The site on YbeD from Piscirickettsia posed a mixed chemical problem. It combined a polar, lysine-bearing loop with aliphatic and aromatic side chains from strands, helices and the C-terminal tail. A binder covering such a surface has to shield nonpolar groups from water while giving buried polar groups new partners.

Target sequence: MKTDNFKELLEENYTWPAEYPFKFIVPKDQIDLVLALFPEQMVKQTPSKKGNYISISCKKWVQSSEAVLALYEQAAQIQGLISL

The starting binder was a nanobody (VHH) of 125 residues: QLQLQESGPGLVKPSETLSLTCTVSGGSIDLGKNLWGWIRQPPGKGLEWIGHIFIDEYTEYNPSLENRVTISVDTSKNQFSLKLSSVTAADTAVYYCARLSPILGLPGKVRVDYRGQGTLVTVSS

In silico complex, binder last:
Amino acid sequence: MKTDNFKELLEENYTWPAEYPFKFIVPKDQIDLVLALFPEQMVKQTPSKKGNYISISCKKWVQSSEAVLALYEQAAQIQGLISL
Amino acid sequence: QLQLQESGPGLVKPSETLSLTCTVSGGSIDLGKNLWGWIRQPPGKGLEWIGHIFIDEYTEYNPSLENRVTISVDTSKNQFSLKLSSVTAADTAVYYCARLSPILGLPGKVRVDYRGQGTLVTVSS
Repeated sequence: MKTDNFKELLEENYTWPAEYPFKFIVPKDQIDLVLALFPEQMVKQTPSKKGNYISISCKKWVQSSEAVLALYEQAAQIQGLISL
Repeated sequence: QLQLQESGPGLVKPSETLSLTCTVSGGSIDLGKNLWGWIRQPPGKGLEWIGHIFIDEYTEYNPSLENRVTISVDTSKNQFSLKLSSVTAADTAVYYCARLSPILGLPGKVRVDYRGQGTLVTVSS
């Protein structure tokens, strides 16, 4: 099976700068770490039905695919975070 | 081998609720690993994502349908379900249950990993 190239998909689907719709799901006790990635931005938070997770959505203007990848790399350090 | 099978009425009257069940066999529903959801294909049209259920029963729905859609899961029966309320003729379609995966780099897009054979639901009086 061919492995997707994350950066190639970004370059094929966006022209930079662009508004990128970041979306993550995290355990509720990790929410502050995710919010720190989006300082002074409007972040939509949606709790899961059972309440143990929070979905986070933020449309952020980014200058490049490298800026998107850097944010995903920072997010990946958060325990239990799932990127959507 | 993982198999998904749709079941439910094939004929639904306008204004009523379309209700389908997906029975999963050859594997188990693991909400912590996979998205489980519904797609449909109206006659002569392409596939349309309806919605899915995921970790901790978090749901996402197609914005054009979200006020009429409920997806739920019963892990003890290894089943998940679709309810679509207030149906019209525009809801006539082949409905598929599916296991889906997010596509990193394309937020809001999903890949279909497995799907059932589909069930035609006709909305007619």

All structures and outcomes here were computed by a predictive model, and real binding may differ. Residues are numbered sequentially along each chain, not by an antibody scheme. Every mutation was made in the binder, on the best design so far, called the incumbent.

Trial 1 made Phe54→Val in CDR2, and the design ranked higher, becoming the incumbent. The phenylalanine had rested against target Ile25 and Ile82, whereas valine only grazed Ile25. Over in CDR3, binder Leu104 gained contacts with target Phe6 and Tyr72. Since local contact shrank, the benefit may have come from letting the rest of the binder settle once the bulky ring was gone.

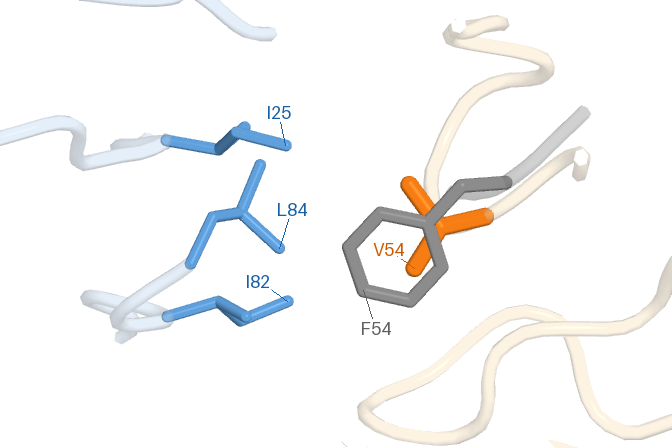
Phe54→Val beside target Ile25, Ile82 and Leu84, with the old side chain in gray, the new one in orange and target residues in blue. Each close-up shows one of several predicted models, with close polar atoms joined by dashes; a bond that most other predictions lack is treated as absent in the text.

In trial 2, Val54→Leu increased predicted affinity and was carried forward. Leucine lightly brushed target Ile82 and Leu84 as well as Ile25, although binder Leu104 lost target Tyr72. It probably suited this nonpolar patch by reaching farther than valine without the rigid breadth of phenylalanine.

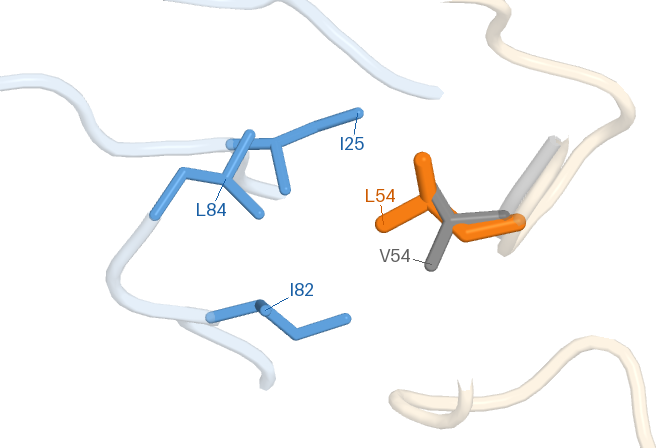
Val54→Leu with target Ile25, Ile82 and Leu84.

Trial 3, Asp56→Gln, ranked far lower. The aspartate had nestled against the target's polar loop and Tyr53, hydrogen bonding to Ser48, Asn52 and the backbone of Gly51 and Asn52, while its own backbone paired with that of Lys50. Glutamine held no lasting contact, and binder Glu57 traded its salt bridges to target Lys49 and Lys50 for a hydrogen bond to Ser48. A short carboxylate can gather several donors in a tight turn, which the longer, neutral amide apparently could not do.

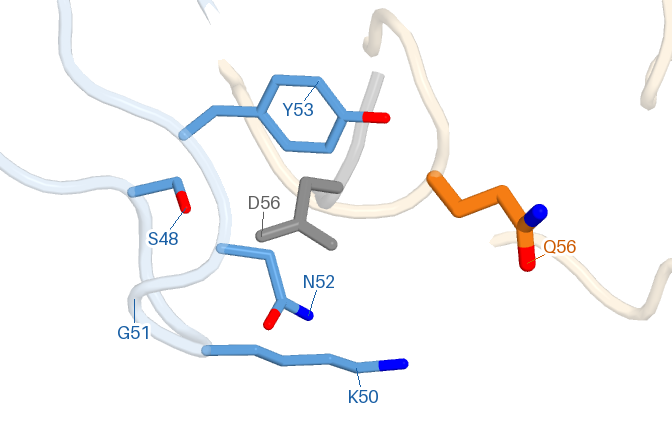
Asp56→Gln with target Ser48, Lys50, Gly51, Asn52 and Tyr53.

Trial 4 introduced Pro102→Leu in CDR3, which was predicted to be harmless but no improvement, so proline stayed. Either residue lay against target Leu84. Binder Leu104 regained target Tyr72 and binder Gly105 formed a backbone hydrogen bond to target Tyr14, while binder Pro107 left target Tyr20. These shifts may have offset one another.

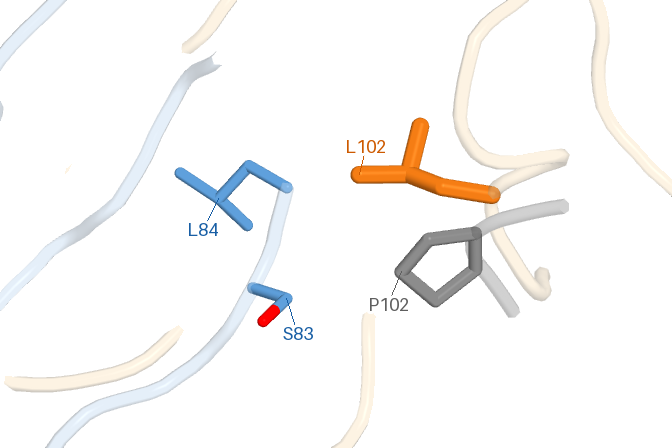
Pro102→Leu with target Ser83 and Leu84.

In trial 5, Asp56→Ile was predicted to destabilize the complex severely. Isoleucine kept contact with target Tyr53 but none of the hydrogen bonds to the loop, and binder Glu57 lost its salt bridge to target Lys49. Together with the glutamine result, this suggested that the loop needed a compact hydrogen bond acceptor, for which nonpolar bulk was no substitute.

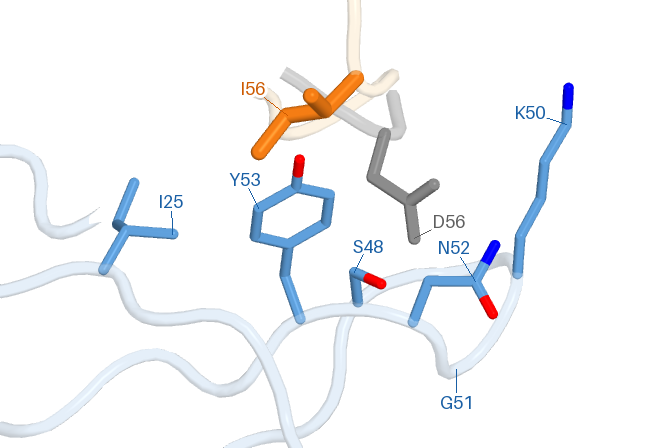
Asp56→Ile with target Ser48, Lys50, Gly51, Asn52 and Tyr53.

Trial 6 combined Leu104→Pro + Arg111→Tyr in CDR3; the pair ranked better and both entered the incumbent. Proline kept leucine's contacts with target Phe6 and Ser83, added Tyr72 and Leu84, and made a backbone hydrogen bond to Tyr20. The backbone of binder Gly105 also bonded to target Tyr14, though binder Pro107 slipped off Tyr20. Position 111 stayed peripheral, skimming target Lys2 as arginine and Leu9 as tyrosine. Proline's ring may have held CDR3 in a useful shape, but neither mutation was tested alone, so the credit could not be divided.

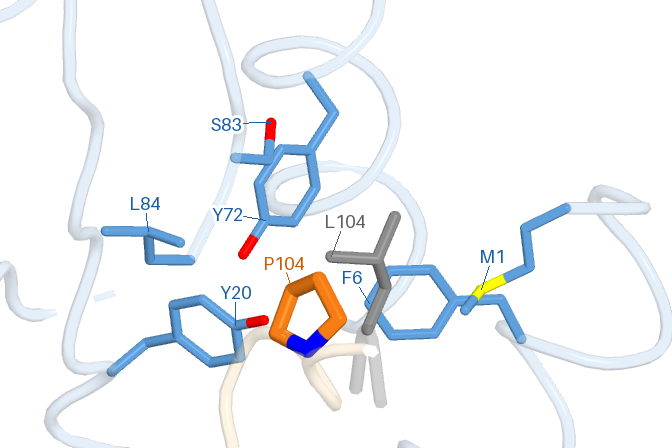
Leu104→Pro with target Phe6, Tyr20, Tyr72, Ser83 and Leu84.

With Leu106→Lys in trial 7, predicted affinity decreased. Leucine had leaned on Leu9 and Asn13 of a target helix. Lysine kept only faint contact with Asn13, and binder Pro104 lost target Tyr72. A charged, flexible chain was presumably a poorer cover for the hydrophobic Leu9.

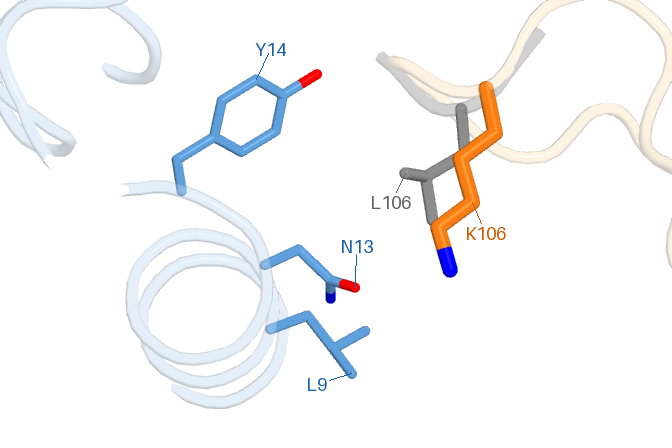
Leu106→Lys with target Leu9, Asn13 and Tyr14.

Trial 8, Gly32→Glu + Glu60→Asn, ranked worse. In CDR1, glycine had been in marginal contact with target Ile82, and glutamate found no stable partner. At position 60, a salt bridge to target Lys23 became a hydrogen bond from a neutral amide. Binder Leu54 settled onto target Ile25, but binder Asp56 lost its backbone bond to target Lys50. Losing the charge pair was a plausible cost, although the two mutations were not separated.

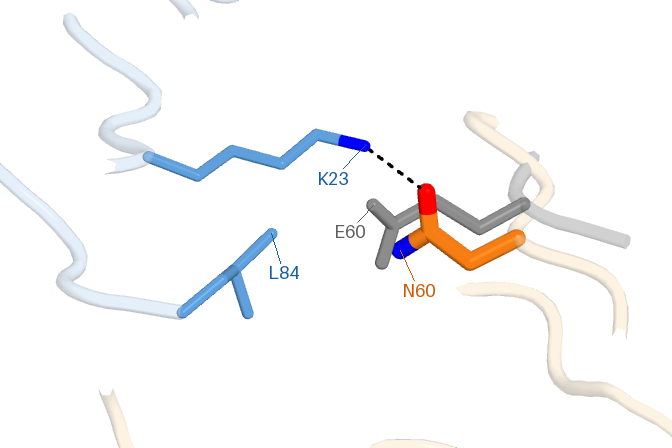
Glu60→Asn with target Lys23 and Leu84.

Trial 9 paired Ile55→Val + Pro104→Trp and ranked about level with the incumbent, which was retained. Valine preserved isoleucine's contacts with target Tyr53 and Ile82 and added Ile25. Tryptophan covered the same target residues as proline, plus Met1 and Lys2, and hydrogen bonded to the backbone of Ser83, but the bond to Tyr20 disappeared. The wider contact may merely have compensated for what proline had provided.

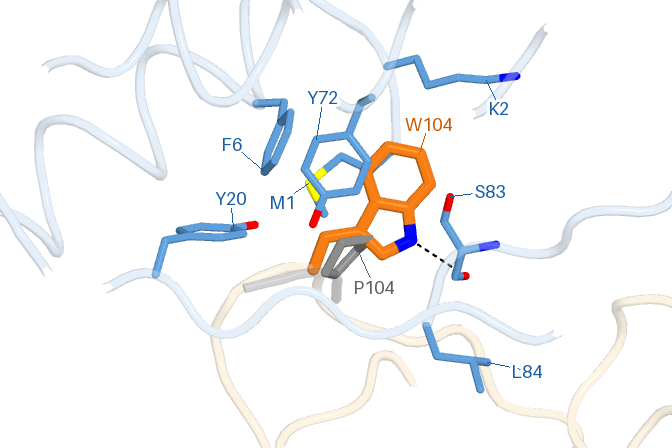
Pro104→Trp with target Met1, Lys2, Phe6, Tyr20, Tyr72, Ser83 and Leu84.

In trial 10, Pro104→Val was predicted to be harmful. Valine still touched target Phe6, Tyr72, Ser83 and Leu84, yet the backbone hydrogen bonds from binder positions 104 and 105 to target Tyr20 were both lost. With the packing partners unchanged, this single mutation pointed to backbone geometry as proline's likely contribution.

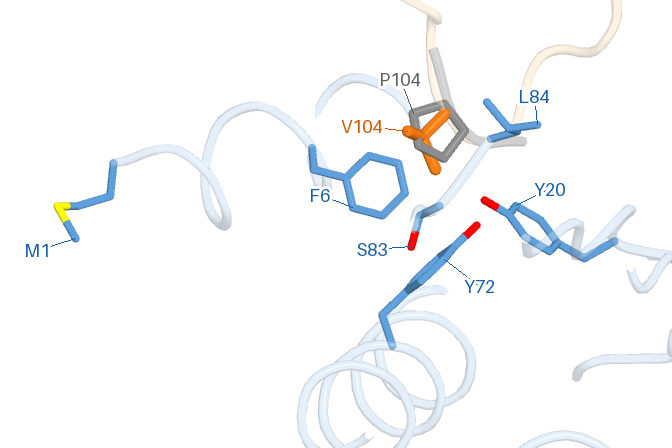
Pro104→Val with target Phe6, Tyr20, Tyr72, Ser83 and Leu84.

Trial 11 made Leu54→Asn, and predicted affinity decreased sharply. Leucine's light contacts in the incumbent, with target Ile25 and Leu84, gave way to light ones with Ile25 and Tyr53. The neighbors shifted too: binder Ile55 came away from target Tyr53 and Ile82, and binder Tyr58 exchanged target Ser48 for Leu84. A polar amide beside this nonpolar patch seemed to unsettle CDR2, despite a new bond from binder Asp56 to the backbone of Tyr53.

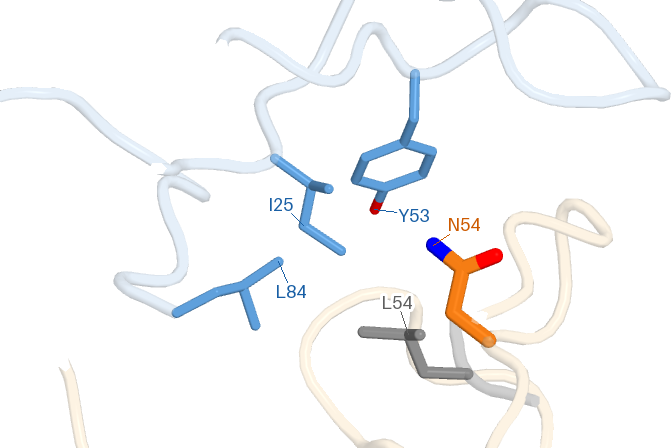
Leu54→Asn with target Ile25, Tyr53 and Leu84.

In trial 12, Glu57→Asp left the ranking essentially unchanged and was not adopted. The shorter acid still lay along target Lys49 and Lys50 but no longer formed salt bridges with them. Those bridges may have been worth little, as is common when flexible charges remain well hydrated.

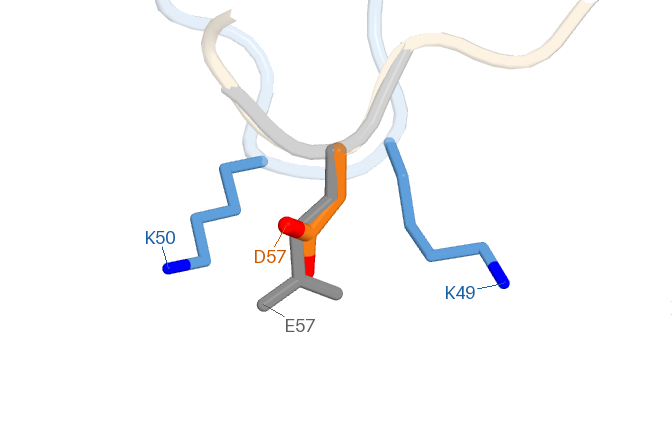
Glu57→Asp with target Lys49 and Lys50.

Trial 13, Ile55→Trp, ranked far worse. Tryptophan retained target Tyr53 but lost Ile82. Among other shifts, binder Tyr58 moved from target Ser48 to Leu84, and binder Pro107 parted from target Pro21. Since the smaller valine had been tolerated in a pair, the indole was probably too large to fit without displacing other parts of the interface.

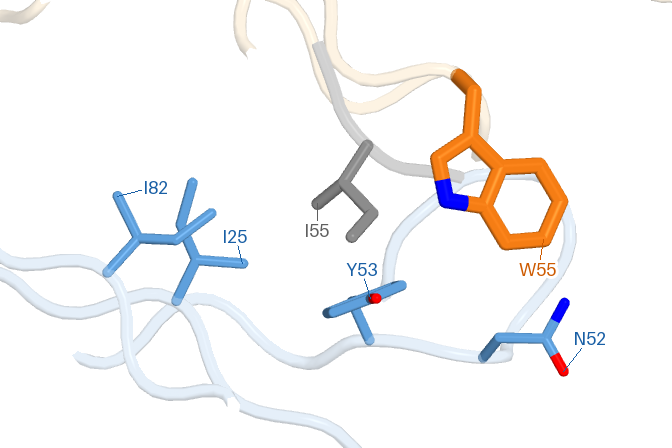
Ile55→Trp with target Ile25, Asn52, Tyr53 and Ile82.

Trial 14 introduced Leu54→Lys, which was predicted to destabilize the complex greatly. Lysine pressed more firmly on target Ile25 than leucine had, and binder Tyr58 gained hydrogen bonds to the target backbone at Thr46 and Ser48. However, binder Asp56 lost its bonds to the backbone of target Lys50 and Gly51, and binder Glu57 no longer lay against target Lys49. As with asparagine, a polar group at this hydrophobic spot appeared to pull CDR2 out of position.

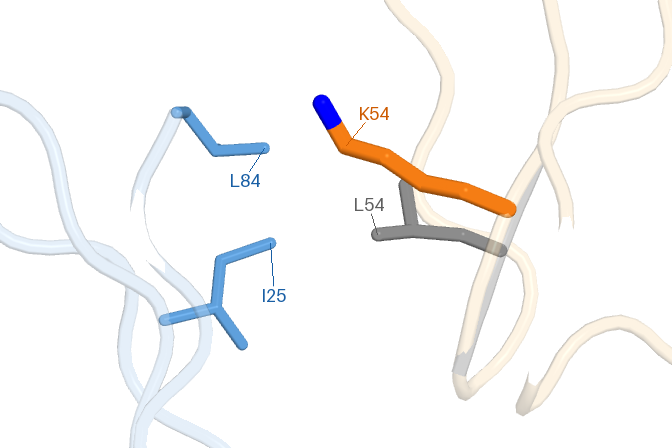
Leu54→Lys with target Ile25 and Leu84.

In trial 15, Glu60→Asp + Pro104→Phe ranked lower. Aspartate maintained the salt bridge to target Lys23. Phenylalanine contacted target Phe6, Tyr72, Ser83 and Leu84, as proline had, but lacked the backbone bond to Tyr20. That loss echoed valine at the same position, though a cost from the shorter acid could not be excluded.

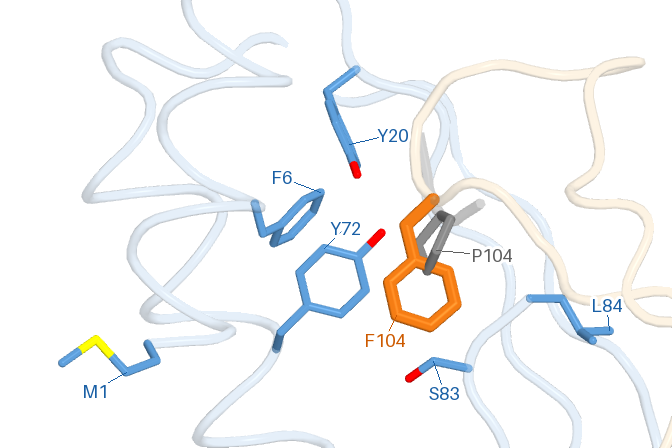
Pro104→Phe with target Phe6, Tyr20, Tyr72, Ser83 and Leu84.

Trial 16 combined Leu54→Ala + Pro104→Phe and was predicted to be harmful. Alanine gave up leucine's light contacts with target Ile25 and Leu84, presumably being too short to reach. Phenylalanine added target Met1 but again lost the bond to Tyr20. Either mutation, or both, could have been responsible.

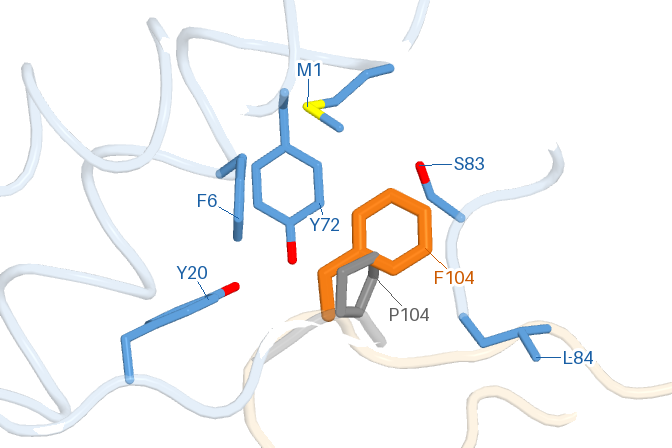
Pro104→Phe with target Met1, Phe6, Tyr20, Tyr72, Ser83 and Leu84.

The best design overall was the incumbent from trial 6, carrying Phe54→Leu + Leu104→Pro + Arg111→Tyr. It ranked far higher than the starting nanobody, and its interface was predicted with confidence.

Final sequence: QLQLQESGPGLVKPSETLSLTCTVSGGSIDLGKNLWGWIRQPPGKGLEWIGHILIDEYTEYNPSLENRVTISVDTSKNQFSLKLSSVTAADTAVYYCARLSPIPGLPGKVYVDYRGQGTLVTVSS

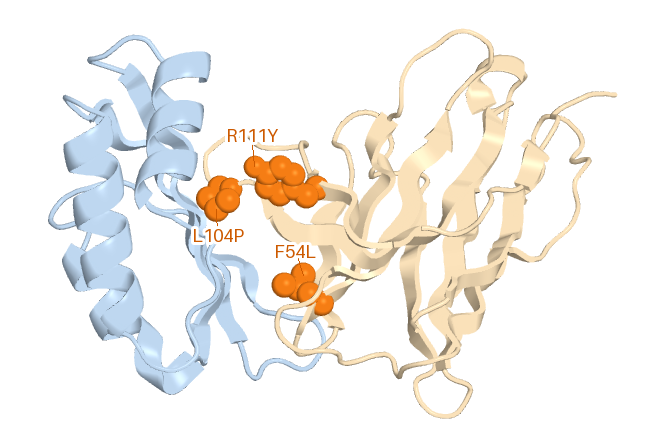
The whole final complex, with the target in pale blue, the binder in pale orange and the side chains that differ from the start as orange spheres.

The predictions favored a binder that met the target's polar loop with Asp56, where both a longer amide and a hydrophobic residue were very costly. Beside it they favored medium-sized aliphatic residues, Leu54 and Ile55, facing target Ile25, Tyr53, Ile82 and Leu84. Position 54 mattered much more than its light contacts suggested. An acid at position 60, opposite target Lys23, looked worth keeping, although the evidence came only from paired mutations, and position 57 accepted either acid. Binder Tyr58 lay on target Ile25 and hydrogen bonded to Ser55, but was never varied.

In CDR3, the predictions favored Pro104 against target Phe6, Tyr72 and the C-terminal tail, with the binder's backbone at 104 and 105 bonded to target Tyr20 and Tyr14. They also favored a hydrophobic Leu106 on the target helix, while position 102 took proline or leucine. The changes to avoid were replacing Asp56, putting polar or charged groups at 54 or lysine at 106, crowding 54 or 55 with an aromatic ring, and giving up the backbone hydrogen bonds around 104 for a side chain that merely covered the same surface.